Substitutions in a minibinder against a bacterial cupin protein

The target was a bacterial Cupin 2 domain-containing protein: MRIGHLLEHAGNSEGESFQALVDRPGVRVERIVSSGMCPSPAGFWYEQAEAEWVMVVSGEARLRFQDGERVVHLRPGEWVDIAPGEKHRVDWTLPEGVTVWLAVFYA

The starting design was a helical minibinder of 70 residues: GKEEAKEELKYYGKFLYPQYKRKYPNADISLKEFFKLLDEKPEEFGKQVAEVFGKEENKKLFKEVIKNVQ

Backbone model:
């Protein structure tokens, strides 16, 4: 049995950090921390083979989807389920403080 | 210019380094060492770092950023 807290030690780094919580065939669970403003670089788009369900646990973030130029603003407890191959980028994260995300990558 | 190219690399480095550590969790490399290797071995190490992006379009973007700094 392993026990943890997503918000513990979230303020200990600059930029983004990734912590694998579960890594098994067909599923990966990560804690993602964005310290202050962490937009994706200009021209960069995530395009993943896996589906991704991602929730903001604390802070705030805005994701942009290339198809249809859709923007999703996520507050604590809000989530989005990103389809395989669906191009997206981080437009913005809360500048003052940290944004903690819980991401589930699945087949 | 040169100053803009340095700022662009610094910005990309803040993005790239944690992505690299995410993909290669056993790599015991500091941020300073990461940038040093990119500068010294752009073909070898830059190719390895580019694999973090997965898709060719993102790899080209990264390679272009590295080229502009050298």

The site combined a target loop, including Pro39, Pro41, Gly43, Phe44, Trp45 and Tyr46, with strands bearing Glu16, Phe18 and Glu30. The binder's first helix spanned both parts, while its third and fourth helices met the loop around Phe44. All structures and binding outcomes here were computed, not measured. Each design was made from the current lead, initially the starting sequence, and compared with it.

The first design, F53H/L61W, had much weaker predicted binding. Binder Phe53 had rested against target Phe44, and binder Leu61 against target Gly43 and Phe44. The variant could not be placed reliably. A more polar histidine or a bulky tryptophan may have disturbed this patch, but their effects could not be separated.

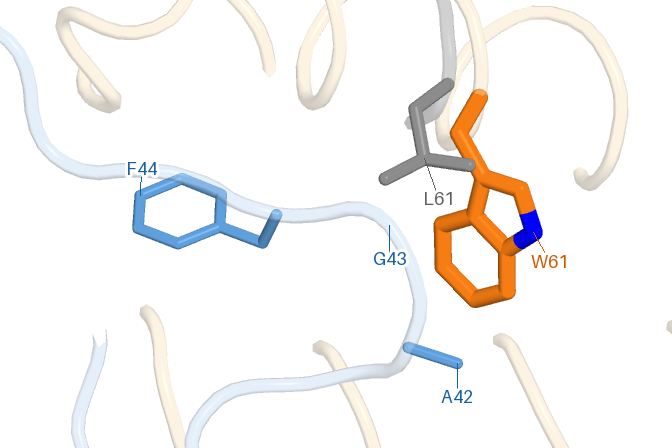
L61W laid onto the earlier pose near target Ala42, Gly43 and Phe44, with the old side chain gray, the new one orange and target residues blue. The close-ups each come from a single predicted structure, whose polar contacts are dashed; the text goes by what most predictions agree on, which may be fewer bonds.

E57L left predicted binding about the same. Binder Glu57, in the fourth helix, had formed a salt bridge with target Lys87 while lying near the like-charged Glu47. Leucine traded both for packing on target Phe44, and binder Lys55 and Asn58 lost their contacts. Gains and losses apparently balanced, and the substitution was not kept.

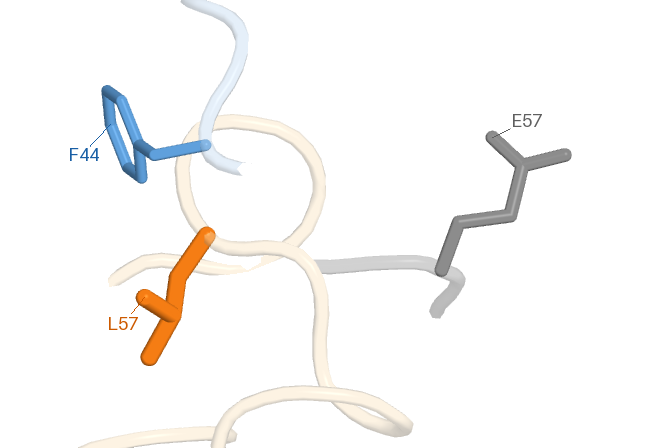
E57L beside target Phe44, with the old binder laid onto the new pose.

With F15Y, predicted binding was much weaker. Binder Phe15, in the first helix, had packed against target Pro41, Phe44 and Tyr46, whereas the tyrosine variant had no dependable pose. The only addition was a hydroxyl, which suggested that this cluster of rings had little room for a polar group.

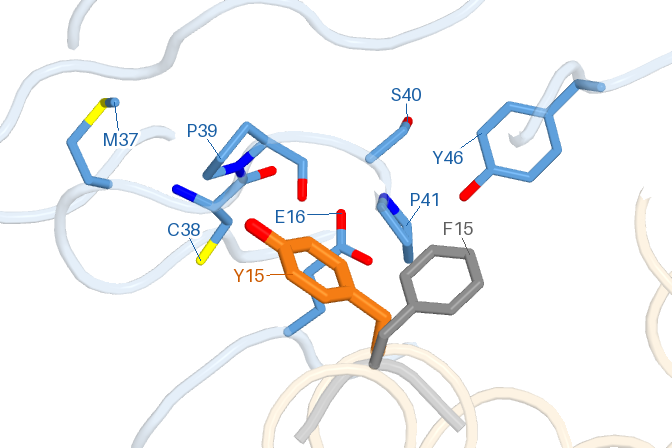
F15Y laid onto the earlier pose near target Glu16, Pro39, Pro41 and Tyr46.

R22N also weakened predicted binding greatly. Farther along that helix, binder Arg22 had lain against target Phe18 and formed a salt bridge with Glu30, despite the like-charged target Arg28 nearby. Short, neutral asparagine probably could not replace either interaction, and its complex was too uncertain to interpret.

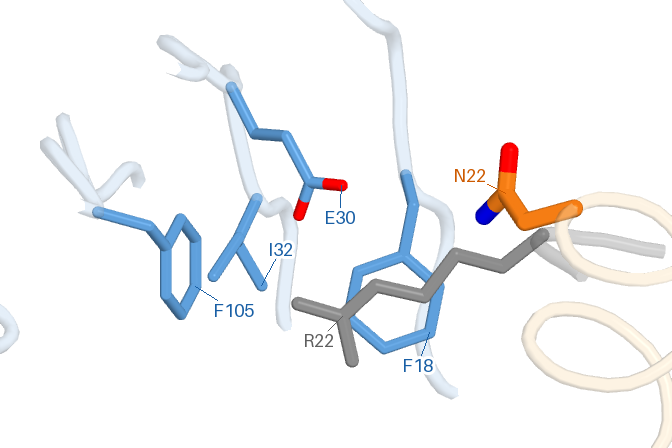
R22N laid onto the earlier pose near target Phe18, Glu30, Ile32 and Phe105.

Y11F/N58R gave weaker predicted binding and no trustworthy pose. Binder Tyr11 had packed on target Pro39 and Pro41 and hydrogen bonded to the Pro39 backbone. Binder Asn58 had touched target Phe44 and bonded to the Trp45 backbone. Phenylalanine lacks the hydroxyl and arginine is far longer than asparagine, so either bond could have been the costly loss.

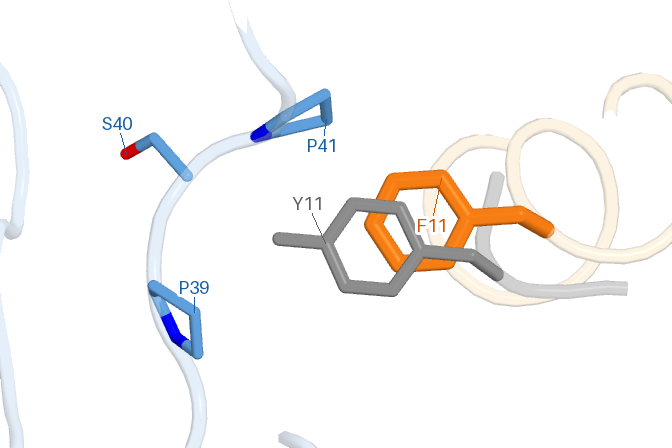
Y11F beside target Pro39, Ser40 and Pro41.

Predicted binding became stronger with Y12F/F45L, which became the current lead. Binder residue 12 packed on target Pro41 as either tyrosine or phenylalanine, and binder residue 45, in a loop, had no consistent target contact before or after. The contacts did not explain the gain. Shedding an unpaired hydroxyl or adjusting the binder's own packing might have helped.

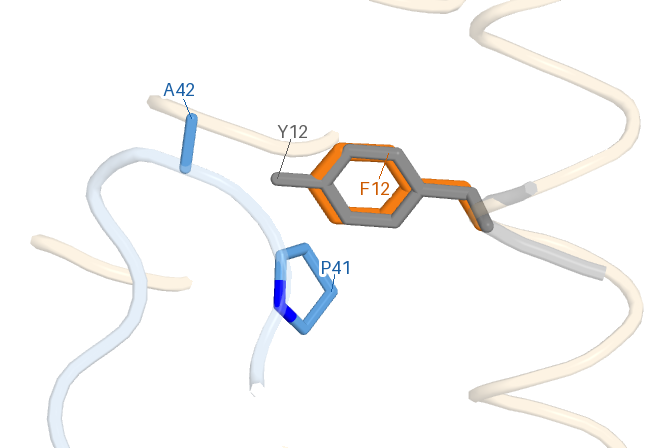
Y12F beside target Pro41 and Ala42.

For E57Q/L61F, predicted binding was weaker. Binder Gln57 replaced the salt bridge to target Lys87 with a hydrogen bond and removed the like-charge pairing with target Glu47. Binder Phe61 kept leucine's contacts with target Gly43 and Phe44 and added Ala42. Touching more of the target was evidently not enough, though neither substitution could be blamed individually.

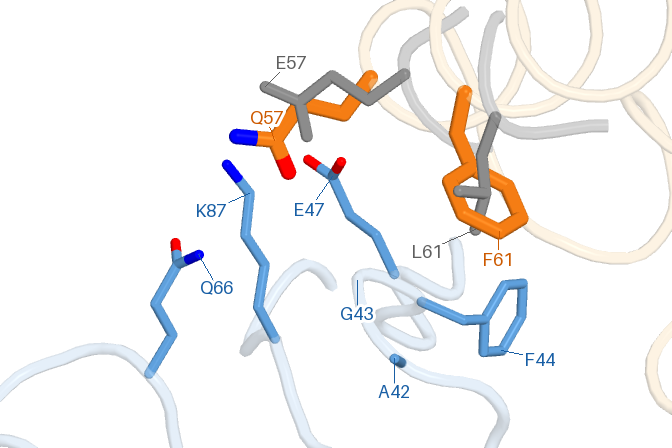
E57Q/L61F near target Ala42, Gly43, Phe44, Glu47 and Lys87.

Y11R/F15Y made predicted binding much weaker, leaving the binder's position unresolved. Arginine removed the Tyr11 ring that had lain on target Pro41 and the hydroxyl suited to the Pro39 backbone. Since F15Y had already been damaging alone, the design revealed little about position 11.

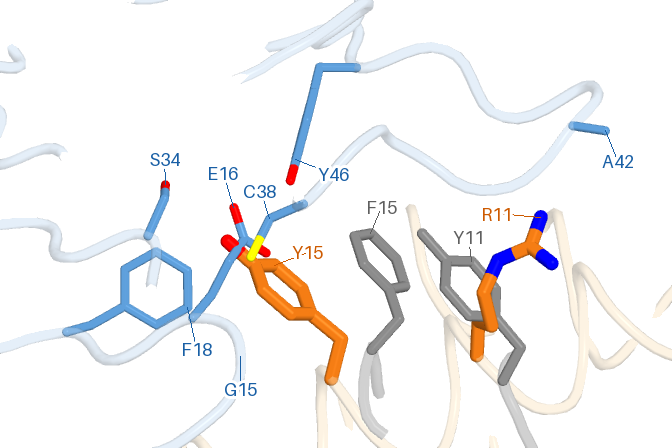
Y11R/F15Y laid onto the earlier pose near target Glu16, Phe18, Cys38 and Tyr46.

P18R/F53L produced much stronger predicted binding and took over as the current lead. Binder Pro18 had packed on target Glu16 and Phe18. Arginine kept the Glu16 contact and reached the target Glu14 backbone with a hydrogen bond. A positive side chain plausibly suited this acidic stretch, and removing proline may have relaxed the first helix.

In the third helix, binder Leu53 lacked the contact with target Phe44 that phenylalanine had made. Binder Gln48 now packed there and hydrogen bonded to the target Trp45 backbone. Meanwhile, binder Gln19, Lys55 and Asn58 lost their packing on target Phe18, Glu47 and Phe44, respectively. This design alone could not apportion the gain between its substitutions.

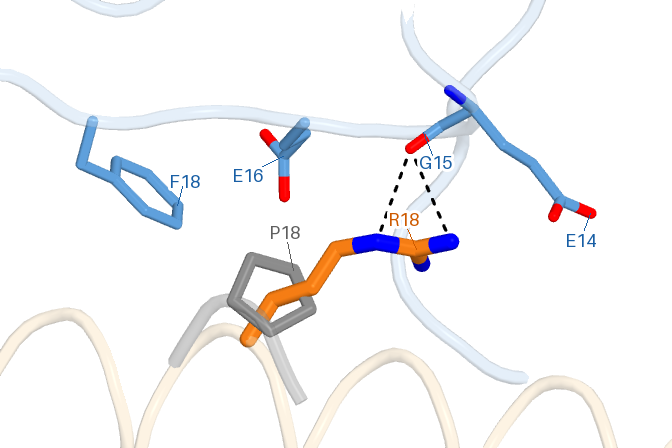
P18R beside target Glu14, Gly15, Glu16 and Phe18.

F12L/R22H led to much weaker predicted binding. Binder Leu12 still touched target Pro41. Binder His22, like the lead's arginine, packed on target Phe18 and Glu30, but offered Glu30 a hydrogen bond in place of a salt bridge. The lost charge was a likely cause, although the smaller side chain at position 12 could have contributed.

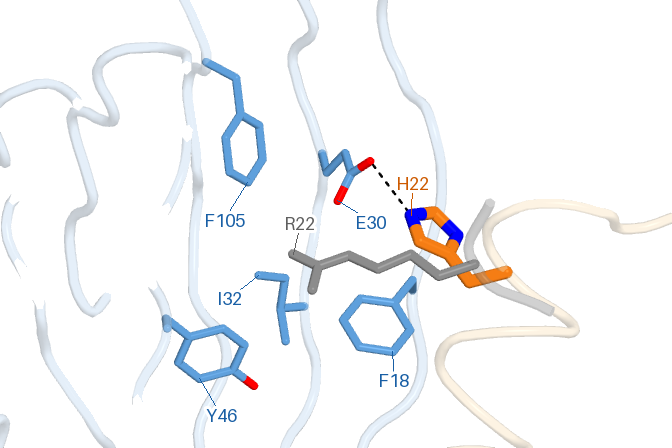
R22H near target Phe18, Glu30, Ile32 and Tyr46.

When F15Y was tried on the current lead, predicted binding was again much weaker. No convincing pose replaced the packing of binder Phe15 on target Pro41, Phe44 and Tyr46. Improvements elsewhere had not made the hydroxyl tolerable.

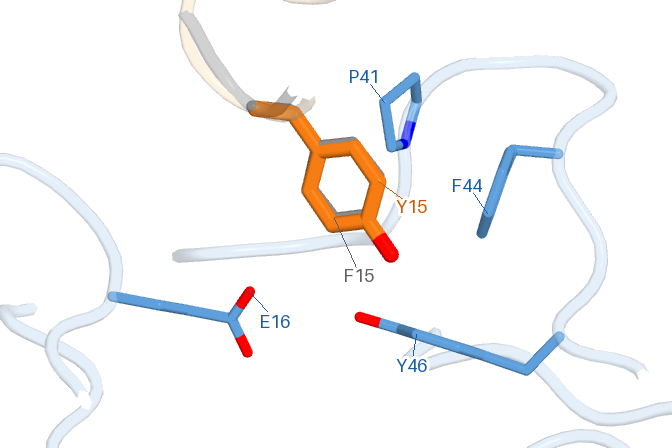
F15Y laid onto the lead's pose near target Glu16, Pro41, Phe44 and Tyr46.

Y11L/Q19I sharply weakened predicted binding, and the complex could not be modelled with confidence. Binder Tyr11 had hydrogen bonded to the target Pro39 backbone, and binder Gln19 to target Tyr46. Neither aliphatic side chain could supply such a bond, and leucine also gave up the ring lying on the target prolines. Any of these losses might have mattered.

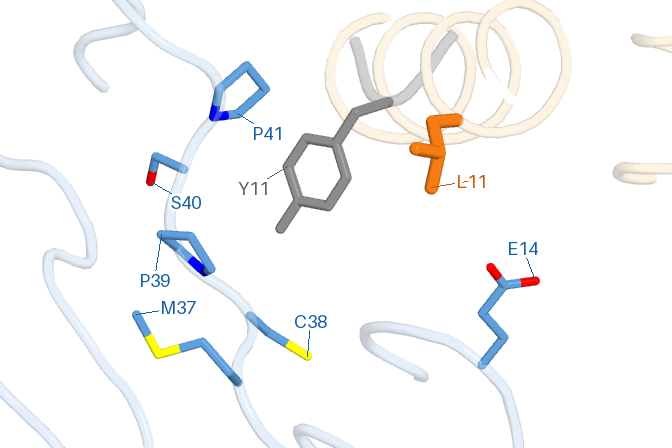
Y11L laid onto the lead's pose near target Cys38, Pro39, Ser40 and Pro41.

Predicted binding was much weaker with R22Q, which had no settled pose. Glutamine is longer than the asparagine tried earlier, but it still lacks the charge that binder Arg22 had paired with target Glu30.

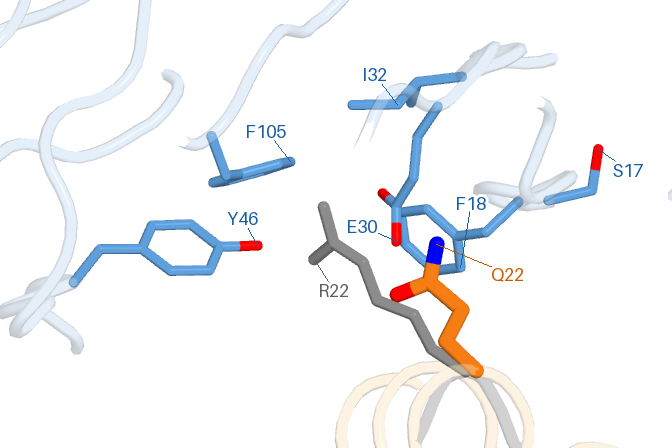
R22Q laid onto the lead's pose near target Phe18, Glu30 and Tyr46.

F15D/Q48M likewise gave much weaker predicted binding, with no reliable placement. Aspartate would put a small charged group where binder Phe15 had met target Pro41, Phe44 and Tyr46. Methionine lacked the amide with which binder Gln48 could bond to the target Trp45 backbone. Both changes were plausible liabilities.

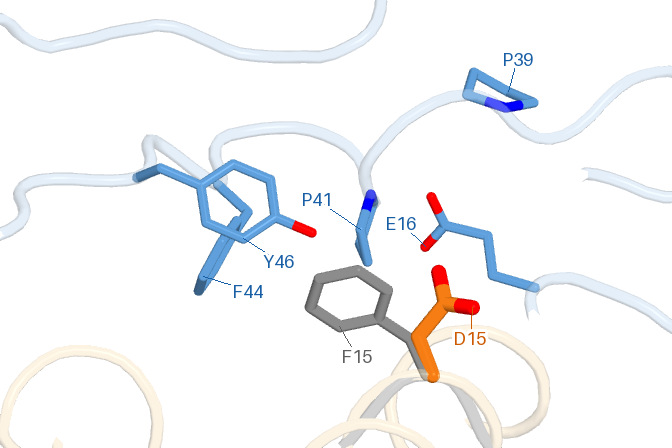
F15D laid onto the lead's pose near target Glu16, Pro41, Phe44 and Tyr46.

With F15Y/Q48A, predicted binding was far weaker and the pose uncertain. Alanine removed most of the binder side chain that had contacted target Phe44 and Trp45. Its cost remained unknown, because F15Y alone had been enough to cause a large loss.

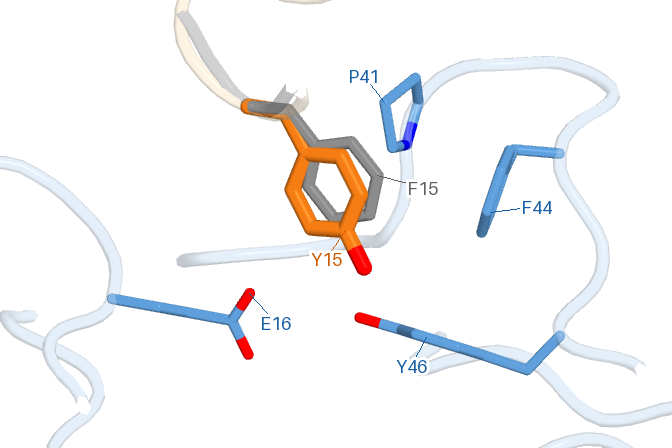
F15Y from the double substitution, laid onto the lead's pose near target Pro41, Phe44 and Tyr46.

R22K resulted in much weaker predicted binding and no credible pose, although lysine kept the positive charge. Charge alone therefore seemed insufficient. The longer reach and flat guanidinium group of binder Arg22 probably let it pair with target Glu30 while lying against Phe18.

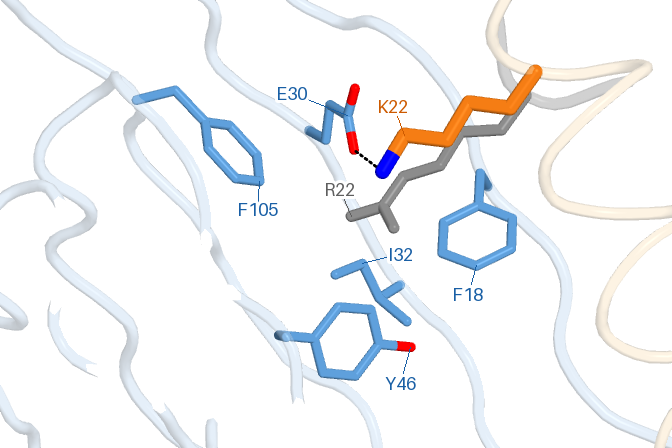
R22K near target Phe18, Glu30, Ile32 and Tyr46.

R22H on its own made predicted binding much weaker. Binder His22 again packed on target Phe18 and Glu30, with a hydrogen bond replacing the salt bridge. Binder Gln48 lost its contacts, while Lys55, Glu57 and Asn58 engaged target Glu47, Lys87 and Phe44, respectively, without compensating. Histidine could thus account for the earlier F12L/R22H loss, leaving the effect of Leu12 open.

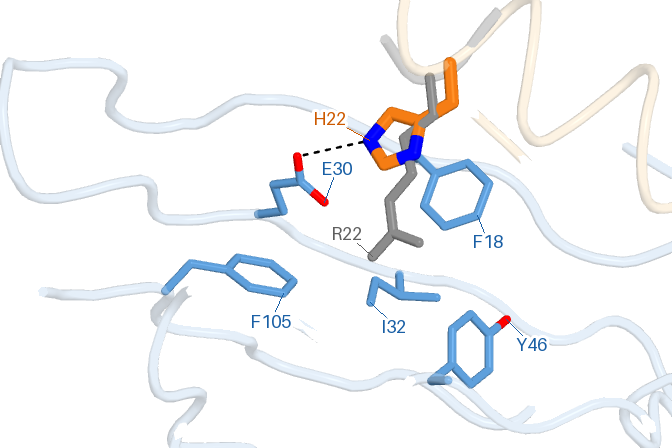
R22H alone, near target Phe18, Glu30, Tyr46 and Phe105.

For F15L/Q48R, predicted binding was much weaker, again without a well-defined complex. Leucine kept binder position 15 hydrophobic but lacked the ring that had fitted among target Pro41, Phe44 and Tyr46. Arginine may also have been too long to mimic binder Gln48 at the target Trp45 backbone, so the cause stayed ambiguous.

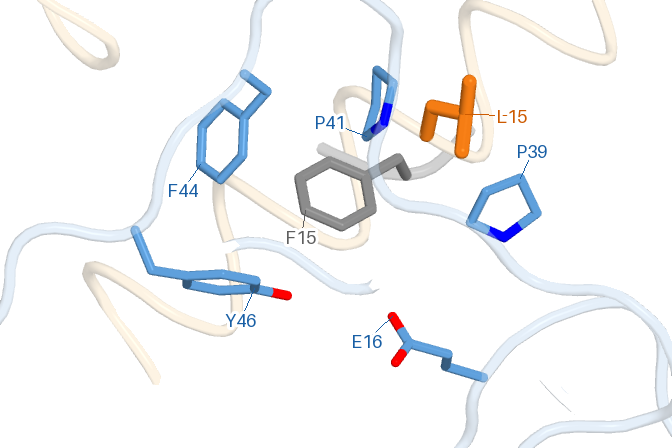
F15L laid onto the lead's pose near target Pro39, Pro41, Phe44 and Tyr46.

L53F strengthened predicted binding and became the current lead. Neither side chain at binder position 53 held a steady target contact, so the benefit was probably indirect. Binder Phe12 gained packing on target Phe44, while binder Arg22 lost its packing on Glu30 but kept the salt bridge. Because this substitution restored the original residue, it pointed to P18R as the source of the earlier large gain.

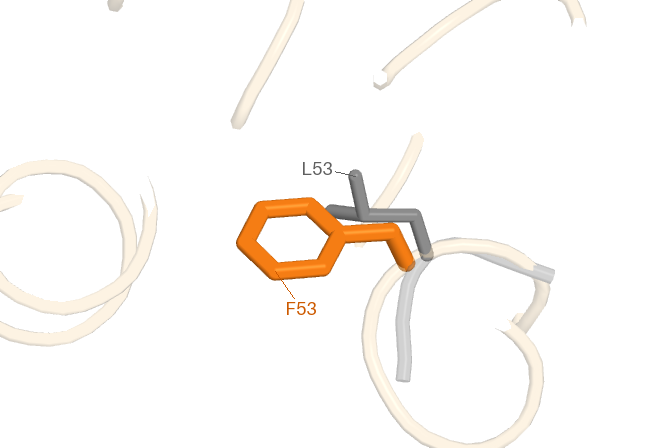
L53F, with no target residue close enough to be drawn.

That design was the best overall, carrying Y12F/P18R/F45L, with a confidently modelled interface and much stronger predicted binding than the start: GKEEAKEELKYFGKFLYRQYKRKYPNADISLKEFFKLLDEKPEELGKQVAEVFGKEENKKLFKEVIKNVQ

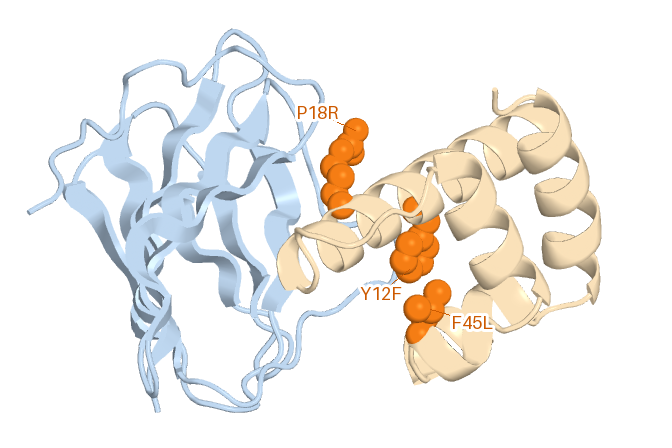
The final complex, with the target pale blue, the binder pale orange and side chains that differ from the start as orange spheres.

Against this target, the predictions favored aromatic packing on the loop, with the binder's first helix carrying most of the interface. Binder Phe15 fitted target Pro41, Phe44 and Tyr46, and binder Phe12 covered Pro41 and Phe44. On the strands, binder Arg22 paired with target Glu30 while resting on Phe18. Binder Tyr11, Gln19 and Gln48 supplied hydrogen bonds to the target Pro39 backbone, Tyr46 and the Trp45 backbone, respectively, although none of the three was substituted alone.

The predictions also preferred arginine to proline at binder position 18 and phenylalanine to leucine at 53, even though neither was a firm contact in the final model. They argued most clearly against adding a hydroxyl at binder position 15 or replacing Arg22, even with lysine. Larger rings at position 61, tried only in pairs, brought no predicted benefit.